# Reading a nanobody interface on a Lebetimonas STAS domain protein

The surface this nanobody covers is a short strand with flanking helices and loops, where hydrophobic side chains mix with charged ones. It belongs to a STAS domain-containing protein from unclassified Lebetimonas, and the sequence shown may be just one domain. All structures and binding effects here come from computation, not measurement.

Target: MGVLKSYTGKKVLIRPQGFLDSQNASLIITPQDINNFINRKIKYVSIDFGKIISVNISGMRFLNDIFERLYKNNIECAIFSANKQIVDISLRIENRYFNIYENEEVEKLFTSEEIITKDIYICCIKFNNF

Starting nanobody: QVQLQESGGGLVQAGGSLRLSCATSTHIFNLQLMAWFRQAPGKEREFVAVLRINGGRTDYANSVKNRFTISRDNAKNTVYLQMNSLKPEDTAVYYCAASPVIPSSYSYDKFSNWGQGTQVTVSS

Backbone model:
Amino acid sequence: MGVLKSYTGKKVLIRPQGFLDSQNASLIITPQDINNFINRKIKYVSIDFGKIISVNISGMRFLNDIFERLYKNNIECAIFSANKQIVDISLRIENRYFNIYENEEVEKLFTSEEIITKDIYICCIKFNNF
Amino acid sequence: QVQLQESGGGLVQAGGSLRLSCATSTHIFNLQLMAWFRQAPGKEREFVAVLRINGGRTDYANSVKNRFTISRDNAKNTVYLQMNSLKPEDTAVYYCAASPVIPSSYSYDKFSNWGQGTQVTVSS
Repeated sequence: MGVLKSYTGKKVLIRPQGFLDSQNASLIITPQDINNFINRKIKYVSIDFGKIISVNISGMRFLNDIFERLYKNNIECAIFSANKQIVDISLRIENRYFNIYENEEVEKLFTSEEIITKDIYICCIKFNNF
Repeated sequence: QVQLQESGGGLVQAGGSLRLSCATSTHIFNLQLMAWFRQAPGKEREFVAVLRINGGRTDYANSVKNRFTISRDNAKNTVYLQMNSLKPEDTAVYYCAASPVIPSSYSYDKFSNWGQGTQVTVSS
């Protein structure tokens, strides 16, 4: 399972592929990654699920535990482009610490504006892309 | 699947206020979006208001901005629509809707979970 991480400003994009279980989840975001995110004051961590074929519930729960730790450090987490099976499994997780966006374009609308004039830009960008 | 039940509809004079409720059969945090739509006779369902469950962000159709407020009570797994300064044009069946993902638009075809609706009638 290859895991590419891209840093842009205060945002990290992670693009895994293949299968997600509790063992693979620890390879997507490692303890060192968590320390790096905190030290670099990352605000958003988003995972592209477009090339994830399937997940099991234990994998999503493990990932959610990582998201909880990031949330407690003021890092907002999300997944996007997940297929219907993965969305259905994700909804079985109580106390989710991540947003689910339909695709990358929607995710960018919610992660591109926190610095400048959030109320104005978030409203305009979200609905102008309809 | 997720069951949604609207309540609080009725007849009200123009300028009046009404609060709609939408109870969910599941914990509200099992959803990403809760929304209100409305449908006047002979028209398509139109977006009214939306609440993002994570983060609490809200948004509104231009026709209801500053008059309607969407809110929630997590303990009751209920979403509300407070409607103030009602106009005859607000007469419609109001529907509660839910989505498991945050979609690219708030058109009704992006939502798959719907309540049965509650009638709101605003007299002139």

Numbering runs sequentially along each chain, with no antibody scheme, and residues are the binder's unless marked as the target's. At the start, CDR3 Ile102 forms backbone hydrogen bonds with target Ile100 and Glu102, while CDR1 and CDR2 add polar contacts. Each design is made from, and compared with, the working design, the best so far.

## Design 1

Phe29 in CDR1 makes a backbone hydrogen bond to target Arg96. Arg52 in CDR2 hydrogen-bonds to target Tyr101 and packs on target Phe110, and Pro100 in CDR3 touches target Leu91. What does Phe29→Ala + Arg52→Lys + Pro100→Val do?

Result: The set is predicted to be harmless but no help, and is not kept. Ala29 only grazes target Arg96, Lys52 bonds to target Asn99 instead, and Val100 keeps the leucine contact. Small gains and losses may cancel.

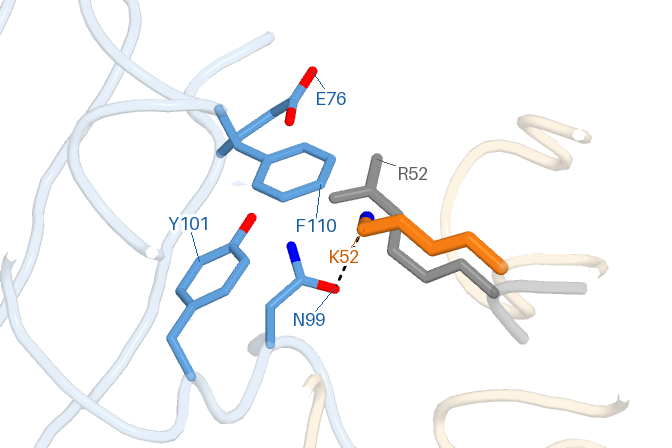
Arg52→Lys near target Asn99, Tyr101 and Phe110, with the old side chain gray, the new one orange and target residues blue. Here and below, any dashes link polar atoms that lie close in one sampled model; the discussion ignores those that don't recur across predictions.

## Design 2

In CDR3, Pro100 rests on target Leu91, Ile102 on target Asn99, Tyr101 and Phe110, and Ser105 on target Phe130. How does Pro100→Asp + Ile102→Phe + Ser105→Ala compare?

Result: It ranks worse. No reliable pose emerges, so no single substitution can be blamed.

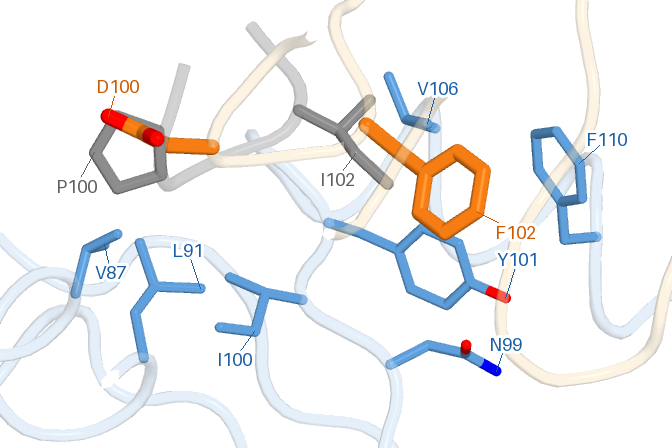
Ile102→Phe and Pro100→Asp with target Val87, Leu91, Tyr101 and Phe110.

## Design 3

Asn30 in CDR1 brushes target Leu91 and Arg96. In CDR3, Val101 packs on target Val87 and Ile100, while Tyr106 has no steady partner. What follows from Asn30→Phe + Val101→Phe + Tyr106→Met?

Result: The predicted effect is negative, and the pose is uncertain. A ring may crowd the valine's site, though the substitutions are not separated.

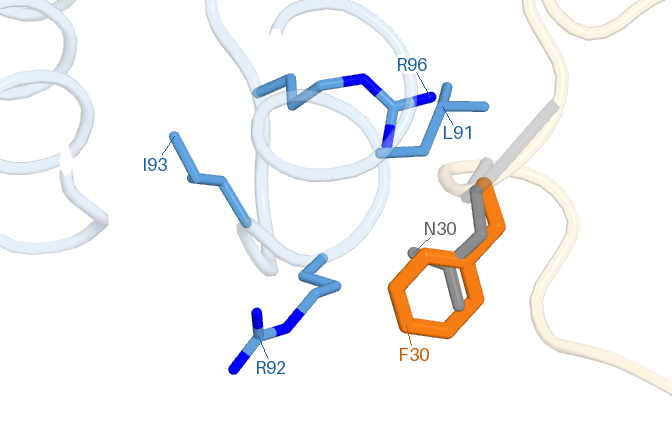
Asn30→Phe beside target Leu91, Arg92, Ile93 and Arg96.

## Design 4

Pro100 and Ser105 touch target Leu91 and Phe130 respectively, and Tyr106 lacks a lasting contact. How does Pro100→Asp + Ser105→Gln + Tyr106→Lys fare?

Result: It ranks about level and is not adopted. Without a dependable pose, this is weak evidence that the interface tolerates these polar side chains.

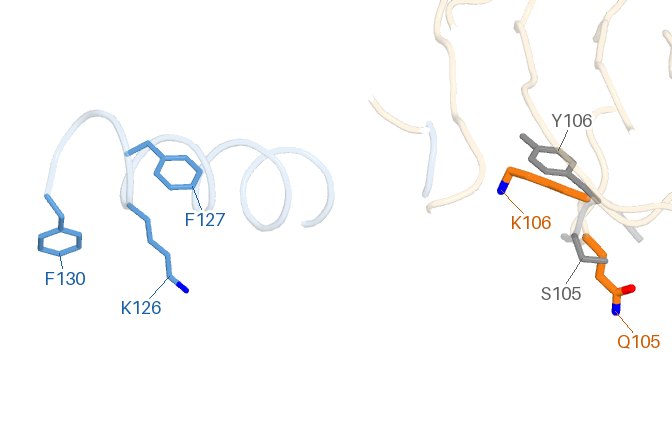
Ser105→Gln and Tyr106→Lys near target Lys126, Phe127 and Phe130.

## Design 5

Val101 sits against target Val87 and Ile100. What happens with Val101→Trp alone?

Result: Predicted affinity falls, with no trustworthy pose. Both aromatic residues tried here appear in poorer designs, suggesting that the site suits a compact side chain.

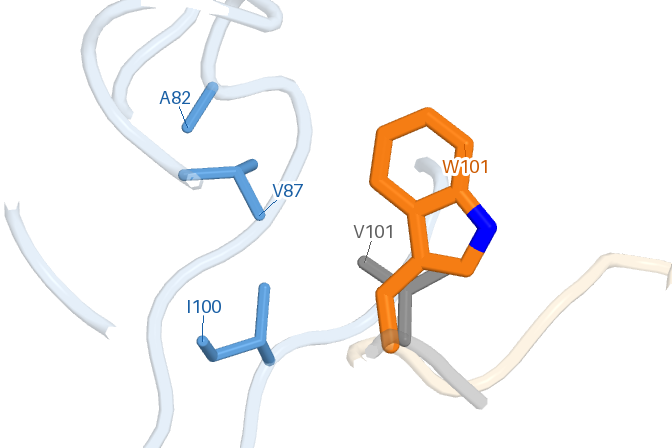
Val101→Trp among target Ala82, Val87 and Ile100.

## Design 6

Ile102 pairs with the target backbone and packs on target Asn99, Tyr101 and Phe110. What does Ile102→Phe do by itself?

Result: It ranks better and becomes the working design. The pose shifts, but Phe102 keeps the backbone bonds and packs on target Tyr101 and Phe110, while Val101 gains contacts with target Tyr101 and Glu102. A ring probably fits these aromatic neighbours better, which suggests that design 2 suffered from its other substitutions.

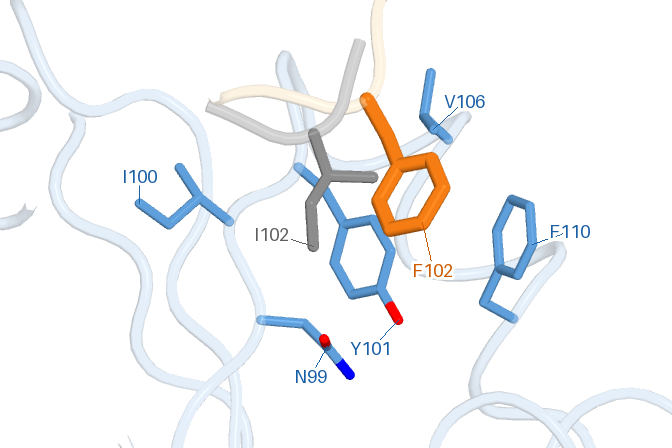
Ile102→Phe with target Asn99, Tyr101, Val106 and Phe110.

## Design 7

Pro103 in CDR3 only lightly touches target Glu102 and Val106. What is the effect of Pro103→Leu?

Result: The substitution is predicted to be very harmful, and no clear pose is found. Such faint contacts do not explain the loss. Proline restricts its own backbone, so it may hold CDR3 in shape.

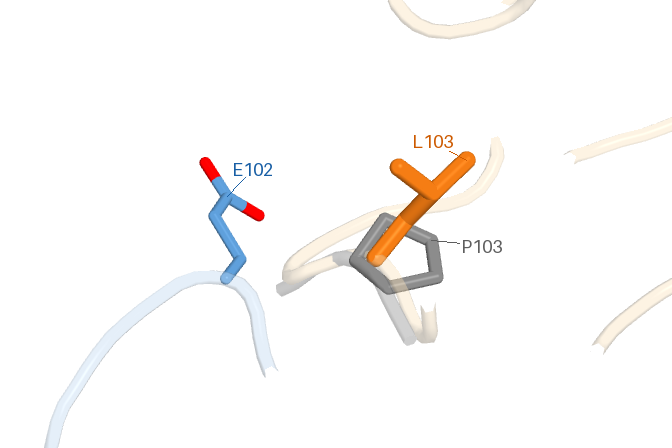
Pro103→Leu near target Glu102, with the variant laid onto the earlier design's pose.

## Design 8

Arg52 now just grazes target Phe110, and neither Arg57 in CDR2 nor Tyr106 has a steady partner. How does Arg52→Gln + Arg57→Ile + Tyr106→Trp compare?

Result: Predicted affinity rises sharply, and all three substitutions are carried forward. In a shifted pose, Ile57 packs on target Phe110, Lys118, Tyr121 and Ile122, and Trp106 on target Tyr121 and Ile125. Gln52 merely brushes target Lys118.

Elsewhere, Gln32 hydrogen-bonds to target Asn99, Asp59 meets target Ile122, and the Tyr60 backbone bonds to target Lys126, although Pro100 loses a contact with target Val87. Covering a hydrophobic helix face and removing positive charge near a target lysine could both help, but the credit cannot be divided.

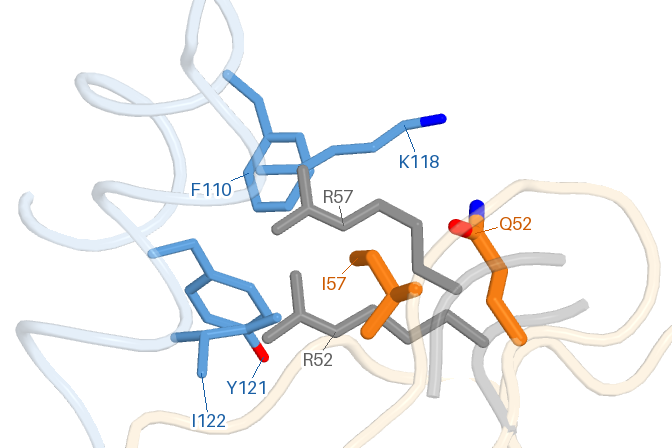
Arg57→Ile and Arg52→Gln by target Phe110, Lys118, Tyr121 and Ile122, with the old binder laid onto the new pose.

## Design 9

Phe102 now packs on target Asn99, Tyr101, Phe110 and Tyr121. The Pro103 backbone hydrogen-bonds to that last tyrosine, and Trp106 covers it along with target Ile125. What comes of Phe102→Ile + Pro103→Leu + Trp106→Tyr?

Result: The design ranks far worse and has no dependable pose. Leu103 could be enough to explain this, given design 7, but both reversions may also cost packing.

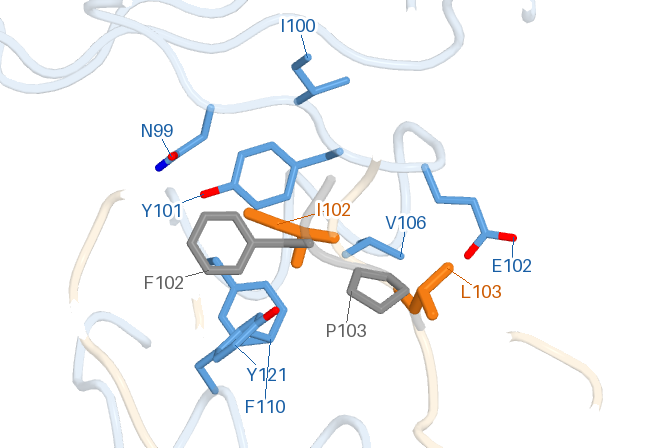
Phe102→Ile and Pro103→Leu with target Tyr101, Glu102, Phe110 and Tyr121.

## Design 10

Pro103 bonds through its backbone to target Tyr121. How does Pro103→Val fare?

Result: It is predicted to destabilize the complex greatly, and its pose is unresolved. Valine, like leucine, retains the carbonyl needed for that bond, so the loss of proline's ring is the likelier cause.

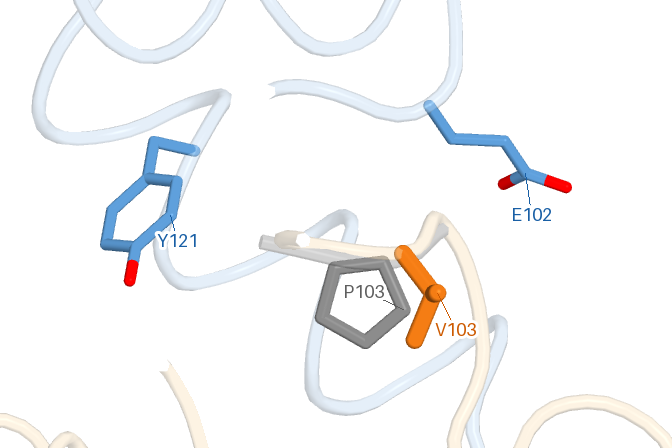
Pro103→Val beside target Glu102 and Tyr121.

## Design 11

Ile57 packs on target Phe110, Lys118, Tyr121 and Ile122. In CDR3, Ser104 hydrogen-bonds to target Glu102 through both backbone and side chain and touches target Phe130, while Lys110 forms a salt bridge with the same glutamate. What does Ile57→Val + Ser104→Pro + Lys110→Arg do?

Result: The predicted effect is strongly negative, with no reliable pose. Proline has neither serine's hydroxyl nor its backbone NH, making it a plausible culprit, but the other substitutions may contribute.

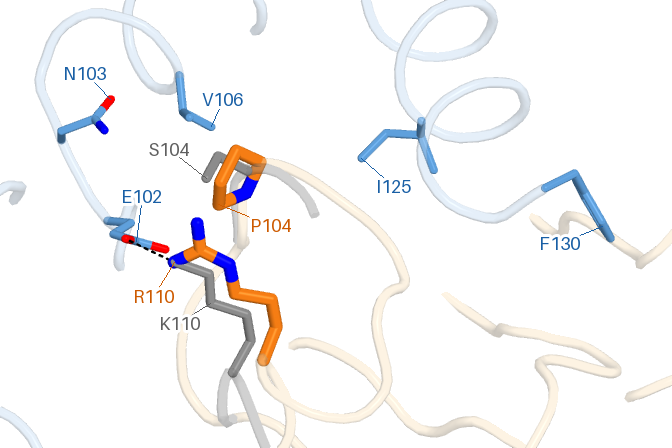
Ser104→Pro and Lys110→Arg near target Glu102, Asn103 and Phe130.

## Design 12

Lys110 packs against target Glu102 and pairs with its charge. What happens with Lys110→Asn?

Result: Predicted affinity drops steeply. Short, neutral Asn110 hardly reaches the glutamate. Asp59, Tyr60 and Trp106 also lose contacts with target Ile122, Lys126 and Tyr121 respectively, so the salt bridge may steady the wider interface.

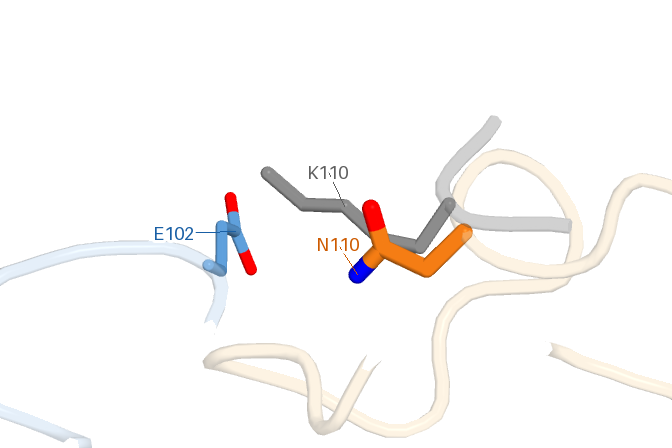
Lys110→Asn beside target Glu102.

## Design 13

Gly56 in CDR2 makes only glancing contact with target Lys118. How does Gly56→Tyr compare?

Result: It ranks far worse. Tyr56 finds no steady partner, the pose shifts, and Ile57 and Asp59 both lose target Ile122. Gln32 trades target Asn99 for the backbone of target Ile100. Glycine's size or flexibility may be what lets this loop settle against the helix.

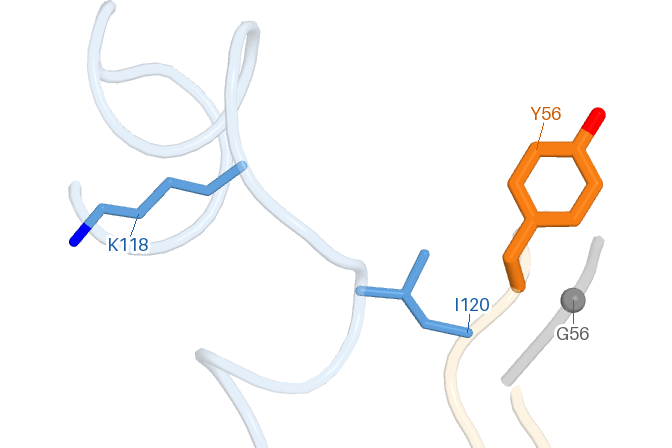
Gly56→Tyr near target Lys118 and Ile120.

## Design 14

Pro100 packs on target Leu91. What is the effect of Pro100→Lys?

Result: The change is predicted to be very harmful. Lys100 keeps the leucine contact and gains a salt bridge to target Asp88, but Gln32 and Tyr60 lose hydrogen bonds and Val101 leaves target Tyr101. The new charge pair apparently cannot repay the disturbance.

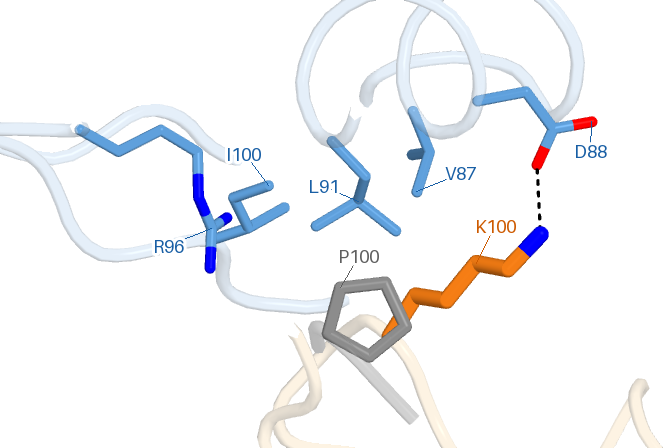
Pro100→Lys with target Val87, Asp88, Leu91 and Arg96.

## Design 15

Pro100 again starts against target Leu91. What is the effect of Pro100→Ile?

Result: The predicted effect is positive, and the substitution is kept. Ile100 packs on target Val87, Ser90, Leu91, Arg96 and Ile100, and framework Val2 also reaches target Leu91. Ile57 loses target Phe110, and Asp59 loses target Ile122. Isoleucine probably fills this largely hydrophobic site better than proline. The smaller valine, tried only in combination, brought no net gain.

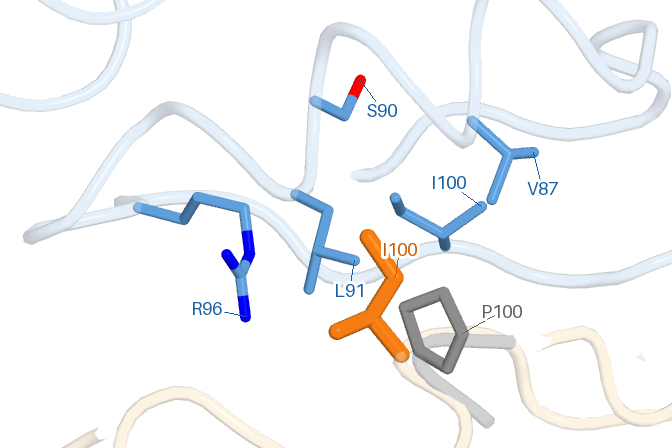
Pro100→Ile among target Val87, Ser90, Leu91, Arg96 and Ile100.

## What this target wants from a binder

Design 15 is the best overall. It carries Arg52→Gln + Arg57→Ile + Pro100→Ile + Ile102→Phe + Tyr106→Trp, ranks far above the start and has a confidently predicted interface.

Final nanobody: QVQLQESGGGLVQAGGSLRLSCATSTHIFNLQLMAWFRQAPGKEREFVAVLQINGGITDYANSVKNRFTISRDNAKNTVYLQMNSLKPEDTAVYYCAASIVFPSSWSYDKFSNWGQGTQVTVSS

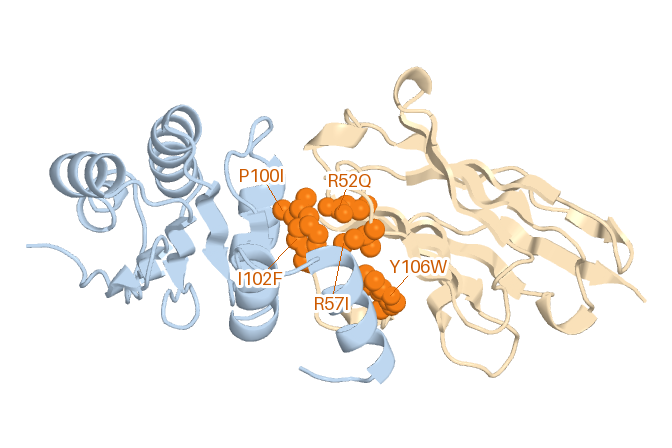
The final complex, with the target pale blue, the binder pale orange and side chains that differ from the start as orange spheres.

The predictions favor a CDR3 that pairs with the backbone of target Ile100 and Glu102 and carries well-sized hydrophobic side chains. Isoleucine suits position 100, by target Val87 and Leu91, compact valine suits 101, and phenylalanine suits 102, against target Tyr101, Phe110 and Tyr121. Ile57 and Trp106, introduced together with Gln52, extend the packing along the target helix bearing Tyr121, Ile122 and Ile125.

Polar contacts complete the modelled interface. Lys110 and Ser104 hold target Glu102, while Asp59 and the Tyr60 backbone engage target Lys126, despite the like charge of Lys65 nearby.

The predictions also favor keeping Gly56 and Pro103, probably for loop shape. They argue against bulky rings at 56 or 101, lysine at 100 despite its salt bridge, and a short, neutral replacement for Lys110.